# Substitutions in a nanobody against a Pseudomonas Sel1 repeat protein

The target was a Sel1 repeat family protein from Pseudomonas, possibly a single domain of it. The binding site lay mostly on helices and combined basic side chains with polar and nonpolar ones.

Target sequence: MKFRTNSSSVTPSGSPAEAPKKRFSLRVAIWLLDNPRLGTNPSIKHVAGHLLKQPARQGVVLAQSRLGQLMCRDCGSKRDQRIGQALLRNAARAGDESAQQELNKIED

The binder was a 122-residue nanobody, numbered here sequentially along its chain rather than by an antibody scheme.

Starting sequence: QVQLQESGGGLVQPGGSLRLSCSASGSIKDISVMGWYRQALGKQRELVANINSGGDTNYIDSVKGRFTISRDNAKNMVYLQMNSLKPEDTAVYFCNAEKYYLDDGFHREDYWGQGTQVTVSS

Predicted structure:
């Protein structure tokens, strides 16, 4: 019965005991950025960007896309824009349409 | 320093199934994503499917509904179940592991297996 046990690692979005701790910062960040009032606040955007770094390192495509968008839109630094574009390219490579749309705006 | 070993390729008739396996060894603690790429004769290597350490999956459109990627984090194994195979799926399939770094910029380190041939022919 080798494949039956511990197969929860293959079930999507259904591992609340493990996923919530590893994904809590992602959920908070997305909630902050999607809030119509909070998401426009520069300090809130900074906090959300920080919260997105670990999920982005772990390969969460949504985190790479949203962090990339923040770094391209809201940072004045050329280095932050380059990092943001690299994140967007990686997210688009994985099929994220929002990242590709953002790259299309920058490339023109 | 990640070493990847694939298995499970072979010859199959259209409509058939294969299951590819990939084991990772070496410096495997920080692997962010594992997945499969394929390269058909005369074409560039393309992503097929990947899975991150949290179980999130991505697939190219042409394999959605037919291929399933899964990961056993305890064994550092990744599997690709390929059902309803078509001649267009004929390619060398490469296991891939990616590490992401975001300290001084975004960097991706890629590691590759040797490839395993999948041939779908009547």
């Amino acid at each position: 019965m080798k494949f039956r046990t511990n197969s929860s690692s293959v079930t999507p979005s259904g591992s609340p005991a493990e996923a919530p701790k590893k994904r809590f910062s992602l959920r908070v960040a997305i909630w902050l950025l999607d809030n119509p009032r909070l998401g426009t606040n520069p300090s809130i955007k900074h906090v959300a960007g920080h919260l997105l770094k670990q999920p982005a390192r772990q390969g969460v495509v949504l985190a790479q896309s949203r962090l990339g968008q923040l770094m391209c839109r809201d940072c004045g630094s050329k280095r932050d824009q380059r990092i943001g574009q690299a994140l967007l390219r990686n997210a688009a490579r994985a099929g994220d349409e929002s990242a590709q749309q953002e790259l299309n705006k920058i490339e023109d | 320093q990640v070493q990847l070993q694939e298995s499970g390729g072979g010859l199959v008739q259209p409509g058939g199934s294969l299951r590819l396996s990939c084991s990772a060894s070496g410096s495997i603690k920080d692997i962010s994503v594992m997945g499969w790429y394929r390269q058909a004769l005369g074409k560039q290597r393309e992503l097929v499917a990947n899975i991150n350490s949290g179980g999130d999956t991505n697939y190219i459109d042409s394999v959605k509904g037919r291929f399933t990627i899964s990961r056993d984090n305890a064994k550092n194994m990744v599997y690709l179940q390929m059902n309803s195979l078509k001649p267009e799926d004929t390619a060398v399939y490469f296991c891939n592991a990616e590490k992401y770094y975001l300290d001084d910029g975004f960097h991706r380190e890629d590691y590759w297996g040797q490839g395993t041939q999948v041939t779908v022919s009547s």

All structures and binding outcomes below were predicted by computer, not measured. In the starting model, the nanobody's CDR1 and CDR2 loops lay against target R57, Q58 and G59, and CDR2 also reached R23. CDR3 stretched from target K53 and R57 to the helix bearing A86, L87, N90 and R93. Every substitution was made in the nanobody, and each variant was compared with the parent sequence, meaning the best design up to that point.

## S53→G and R108→P

S53 in CDR2 only grazed target Q58. R108 in CDR3 hydrogen-bonded to target N90 and lay against R93, despite their shared positive charge. With glycine and proline in their places, the variant was predicted to bind far more weakly, and no reliable complex emerged. Proline cannot donate arginine's hydrogen bond, and both substitutions alter backbone flexibility, so either could have been responsible.

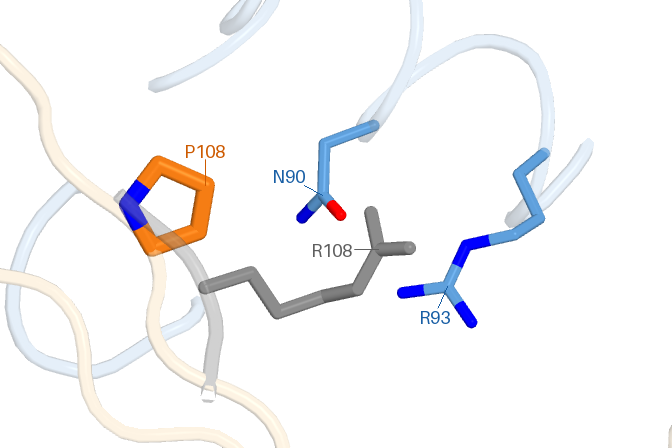
R108→P beside target N90 and R93, with the old side chain in gray, the new one in orange and target residues in blue. In every panel, a dashed line is a polar contact in that particular model; the discussion ignores those that don't recur across predictions.

## L102→P

L102 in CDR3 rested against target K53 and R57, whose long side chains offer a leucine nonpolar surface below their charged tips. Proline was predicted to be strongly deleterious, leaving the nanobody without a well-defined placement. Its ring has less reach and restricts the backbone, which may have spoiled both the packing and the shape of the loop.

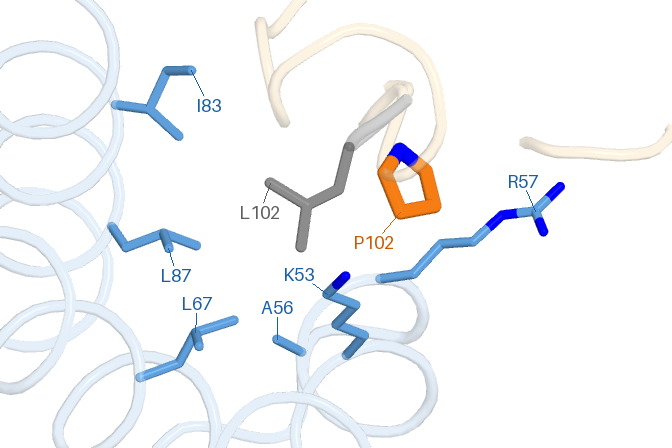
L102→P, with target K53, R57 and nearby helical residues.

## F106→T

F106 in CDR3 covered target A86, L87 and N90, a partly hydrophobic patch on one helix. The threonine variant was predicted to bind much more weakly. Its position on the target was uncertain, but a small polar side chain would probably leave bare much of the surface that the ring had buried.

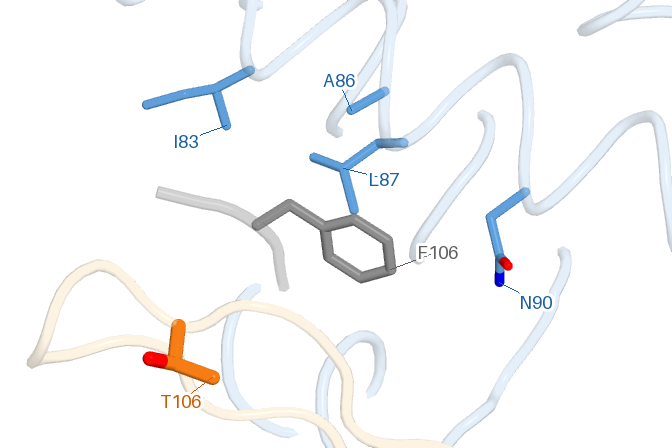
F106→T laid onto the parent's pose, near target I83, A86, L87 and N90.

## E98→K

E98 in CDR3 formed a salt bridge with target R93. Reversing its charge with lysine was predicted to be very harmful, and the model found no convincing way to dock the variant. The likely cause was that attraction became repulsion, next to an arginine that already had the nanobody's positive R108 close by.

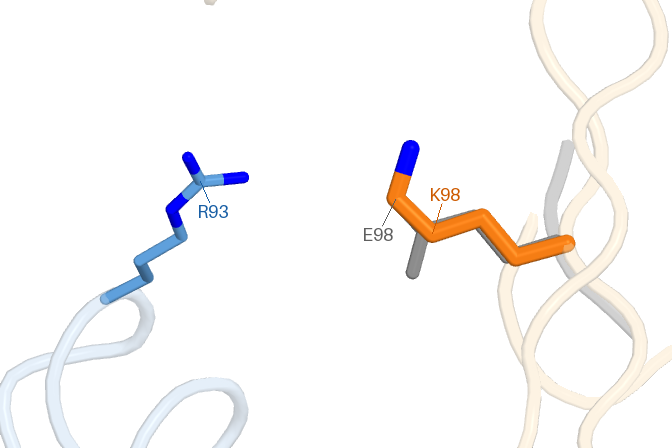
E98→K and target R93.

## D56→N and R108→Q

D56 in CDR2 made a salt bridge with target R23, while R108 contacted target N90 and R93. Replacing both with neutral amides was predicted to weaken binding greatly, and no dependable structure resulted. Asparagine keeps the shape of aspartate but not its charge, and glutamine is shorter than arginine. Any relief from repulsion near R93 apparently failed to offset the losses, although the two effects could not be separated.

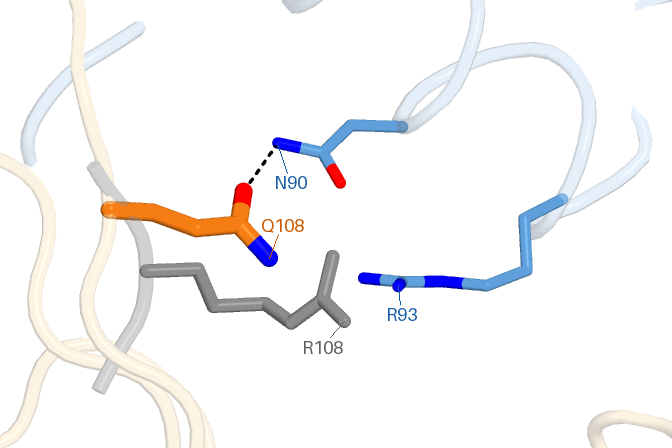
R108→Q, with target N90 and R93.

## Y100→T

Y100 in CDR3 lay against target R57, G59 and N90 and hydrogen-bonded to N90, linking two stretches of the site. For threonine, far weaker binding was predicted, with no settled binding mode. Threonine also carries a hydroxyl, but it is probably too short to span the same gap and offers no flat ring for packing.

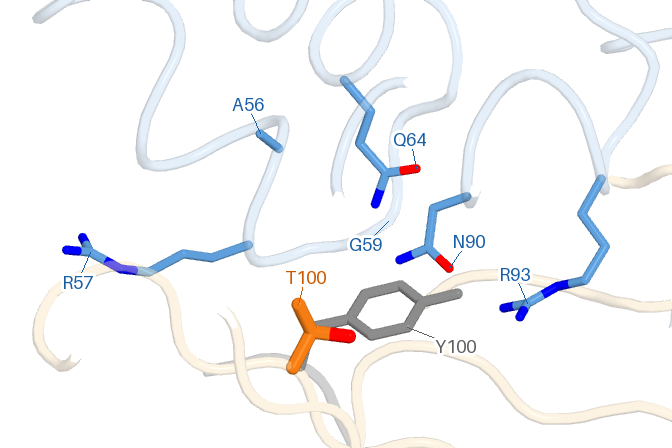
Y100→T among target R57, G59, N90 and their neighbors.

## D104→N and H107→Y

Neither D104 nor H107, both in CDR3, had a persistent contact with the target. With asparagine and tyrosine at these positions, the variant was predicted to bind more tightly, and it became the parent sequence.

N104 now hydrogen-bonded to target R79, while Y107 still made no lasting contact. The new bond may have helped, but the contacts did not explain why a neutral amide should suit an arginine better than aspartate did. An indirect effect of Y107 on the loop was also possible, so neither substitution could be credited alone.

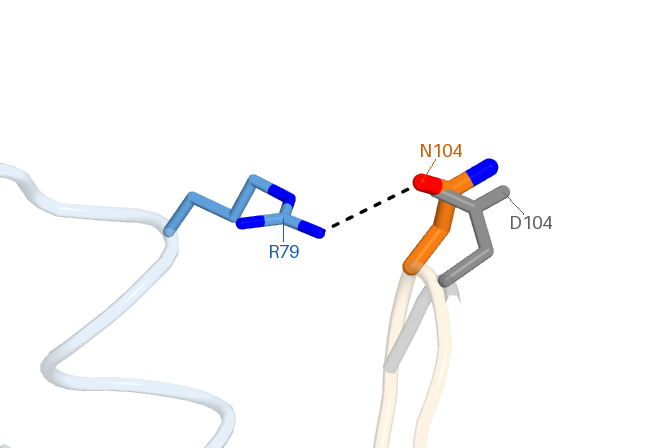
D104→N and target R79.

## Y100→L and N104→F

Y100 bridged target R57, G59 and N90, and the newly introduced N104 bonded to target R79. Changing them to leucine and phenylalanine was predicted to be highly deleterious. No trustworthy complex was obtained. Both side chains lost their ability to hydrogen-bond, and position 100 also lost its ring. The result agreed with a need for tyrosine there, though F104 may have contributed.

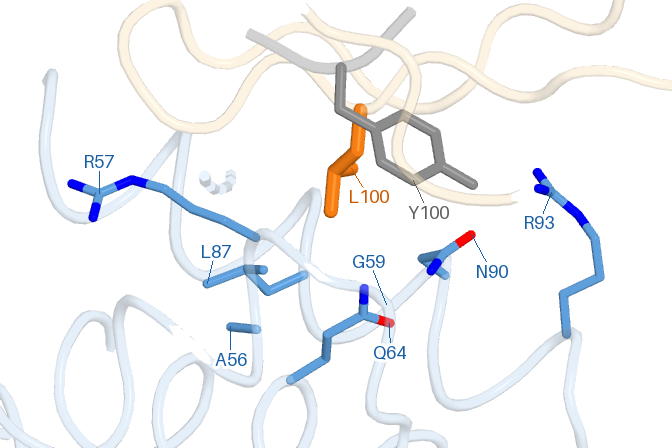
Y100→L, surrounded by target residues including R57, G59 and N90.

## L102→G

In the new parent, L102 still lay against target K53 and R57, and its backbone also hydrogen-bonded to R57. The glycine variant was predicted to bind far more weakly and could not be placed with confidence. Since flexible glycine and rigid proline both fared badly, the simplest inference was that the leucine side chain itself mattered.

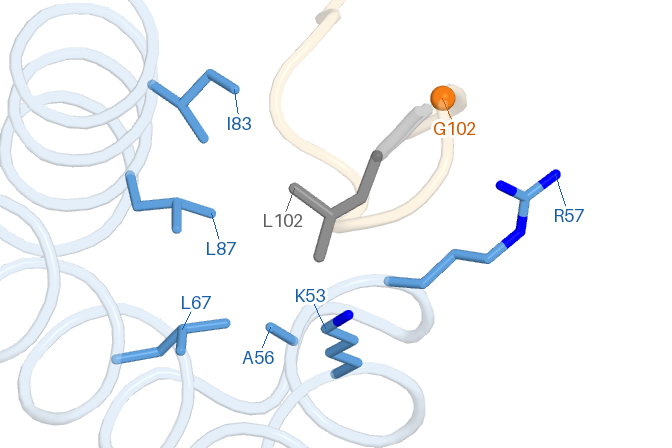
L102→G near target K53, R57 and L87.

## G54→L

G54 in CDR2, having no side chain, made only a glancing contact with target K22. Leucine was predicted to be beneficial, and this variant became the parent sequence, retaining N104 and Y107.

L54 nestled against target R23, Q58 and V60, and its backbone hydrogen-bonded to R23. It seems to have filled unused space between the valine and the hydrocarbon portions of two polar side chains. Because the substitution was made alone, the predicted gain could be assigned to it.

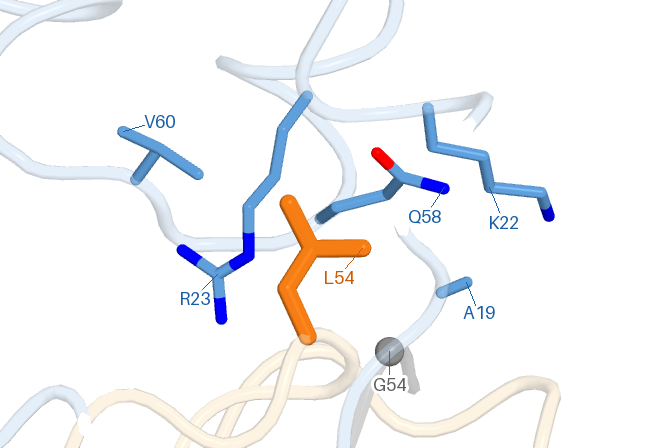
G54→L, with target K22, R23, Q58 and V60.

## D56→F

D56, near the new leucine, still formed its salt bridge with target R23. Phenylalanine in its place was predicted to be very harmful.

The ring lay against R23, but the nanobody shifted. L54 lost its packing with R23, and S53 lost the hydrogen bonds it made to the backbone of target Q58 in this parent. New contacts, between L102 and target L87 and between D103 and target R57, did not compensate. The salt bridge had probably helped hold CDR2 in position in a way that a ring could not.

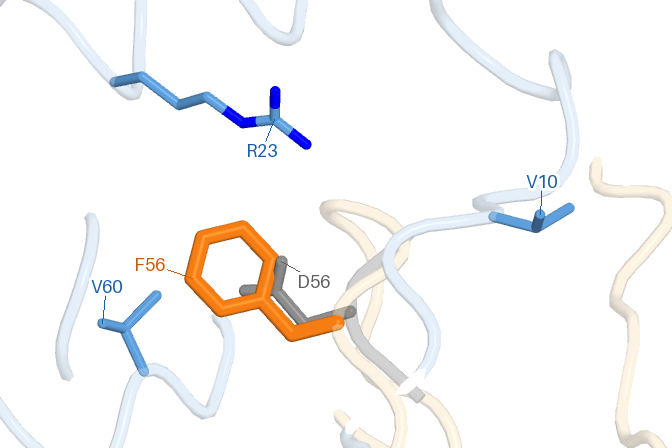
D56→F beside target R23 and V60.

## F106→E

F106 remained over target A86, L87 and N90. A large loss of binding was predicted with glutamate, and the model gave no credible arrangement of the two proteins. Although the site was rich in arginine, this patch was uncharged, and burying a carboxylate against alanine and leucine would probably be costly.

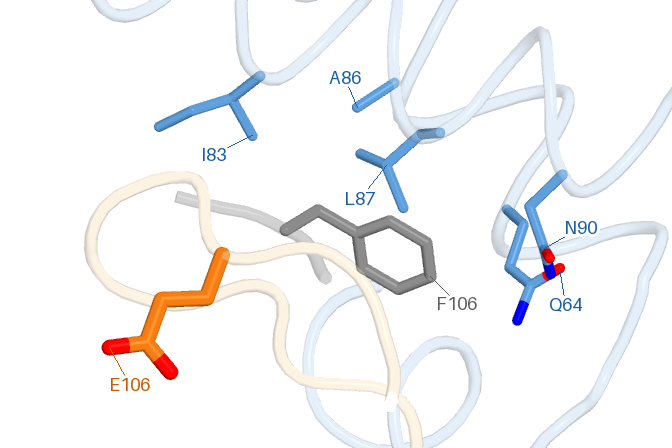
F106→E superimposed on the parent's pose, with target A86, L87, N90 and nearby residues.

## L54→V and F106→Y

L54 contacted target R23, Q58 and V60, and F106 covered target A86, L87 and N90. Valine and tyrosine were chemically conservative replacements, and together they were predicted to be strongly deleterious.

V54 touched target K22 and Q58 but no longer R23 or V60, and Y106 had no stable contact. The hydrogen bonds from Y100 to target N90 and from L102 to target R57 disappeared, as did the packing of R108 on target R93. Valine may have been too short, and the added hydroxyl may have displaced the ring at 106, but their shares of the loss were unknown.

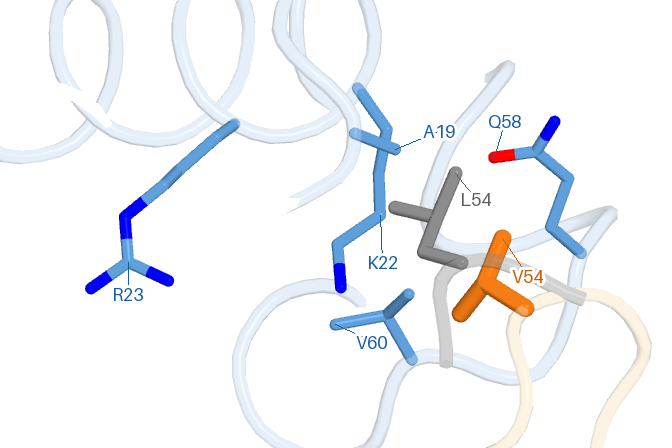
L54→V among target K22, R23, Q58 and V60.

## D56→Y and Y100→N

D56 paired with target R23, and Y100 spanned target R57, G59 and N90. With tyrosine at 56 and asparagine at 100, the variant was predicted to bind much more weakly, and its docking was unresolved. It lacked both the charge at 56 and the ring at 100. Single substitutions at each position suggested that either loss could have sufficed.

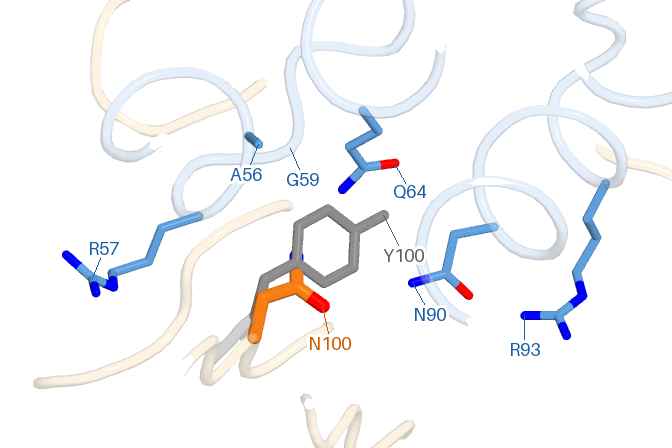
Y100→N, with target R57, G59, Q64 and N90.

## N58→Y

The nanobody's N58, in CDR2, had no consistent contact with the target. Tyrosine was predicted to be harmful, though less so than the preceding pair of substitutions.

Y58 also found no steady partner. In CDR3, L102 gained contact with target L87 but lost its backbone hydrogen bond to target R57. This hinted at a small readjustment of the interface, but the contacts did not show how the tyrosine caused it.

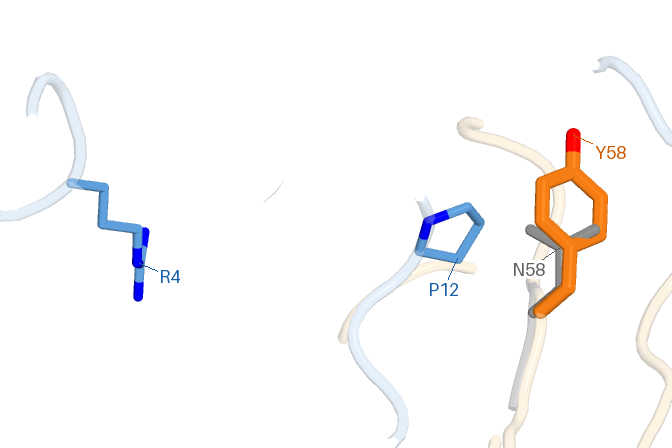
N58→Y, with target R4 and P12.

## N52→A and N58→G

N52 in CDR2 lay against target G59 and hydrogen-bonded to its backbone, whereas the nanobody's N58 had no regular partner. Shortening them to alanine and glycine was predicted to weaken binding sharply.

A52 still touched G59 but could not make the side-chain hydrogen bond, and the binding geometry changed. G58 brushed target residues F3 to N6. The nanobody's L47 and N50 met target F3, and its T57 made a backbone hydrogen bond with target N6. Meanwhile, L54 lost its packing on target R23, and L102 its bond to target R57. Contacts with the target's N-terminus seemed a poor exchange for these, although neither substitution was tested alone.

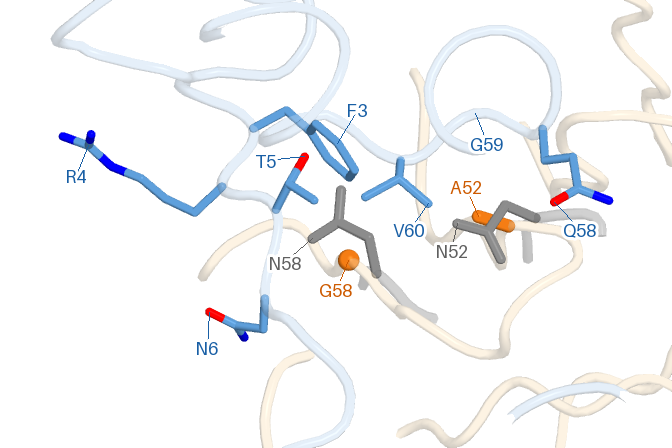
N52→A and N58→G, with target F3 to N6, Q58, G59 and V60.

## S53→G and L102→R

S53 hydrogen-bonded to the backbone of target Q58, and L102 lay against target K53 and R57 while bonding to R57. The variant with glycine and arginine was predicted to bind far more weakly.

The nanobody moved on the target. G53 kept only the backbone-to-backbone bond with Q58, and R102 made just a fleeting contact with R57. Arginine was probably repelled by the two basic residues that leucine had covered, though losing the serine hydroxyl may have added to the effect.

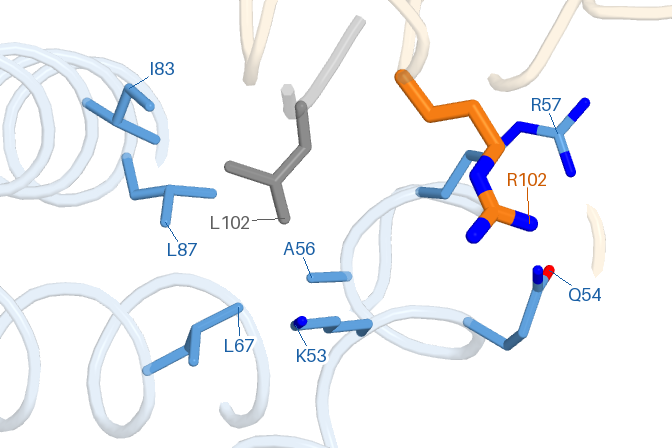
L102→R near target K53, R57 and neighboring residues.

## The resulting design

The best design carried G54→L, D104→N and H107→Y. It was predicted to bind far more tightly than the starting nanobody, and its interface was modelled with confidence.

Final sequence: QVQLQESGGGLVQPGGSLRLSCSASGSIKDISVMGWYRQALGKQRELVANINSLGDTNYIDSVKGRFTISRDNAKNMVYLQMNSLKPEDTAVYFCNAEKYYLDNGFYREDYWGQGTQVTVSS

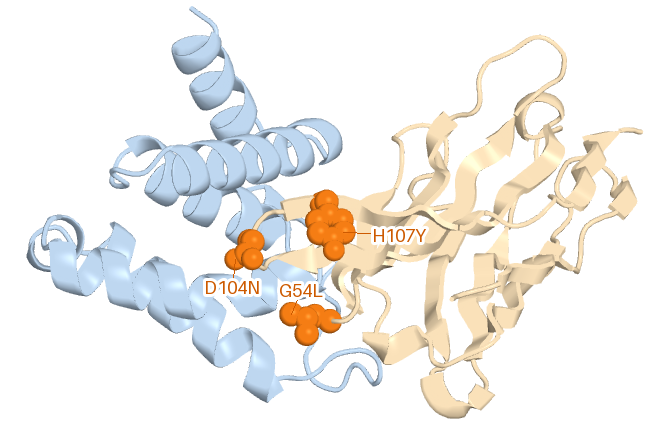
The whole final complex, with the target in pale blue, the nanobody in pale orange and side chains that differ from the start as orange spheres.

## What the target wants from a binder

The predictions favored acidic side chains opposite two particular arginines: the nanobody's D56 at target R23 and E98 at target R93. They also favored leucine at 54, against target R23, Q58 and V60, and at 102, against target K53 and R57. A basic surface could thus accommodate hydrophobic partners along the stems of its side chains.

Aromatic residues were preferred at the center of the CDR3 contact, with Y100 linking target R57 and G59 to N90, and F106 covering target A86, L87 and N90. Around these, the nanobody's S32, N52 and S53 hydrogen-bonded to the target backbone from R57 to G59, and R108 bonded to N90, although none of these four was changed alone. N104 and Y107 were favored as a pair, but neither was among the steady contacts of the final model.

The predictions argued against positive charge at 98 and probably 102, loss of the acid at 56, proline or glycine at 102, and smaller or charged replacements for the rings at 100 and 106. Added bulk was favored at 54, where it met target surface, and disfavored at 58, where it found no partner.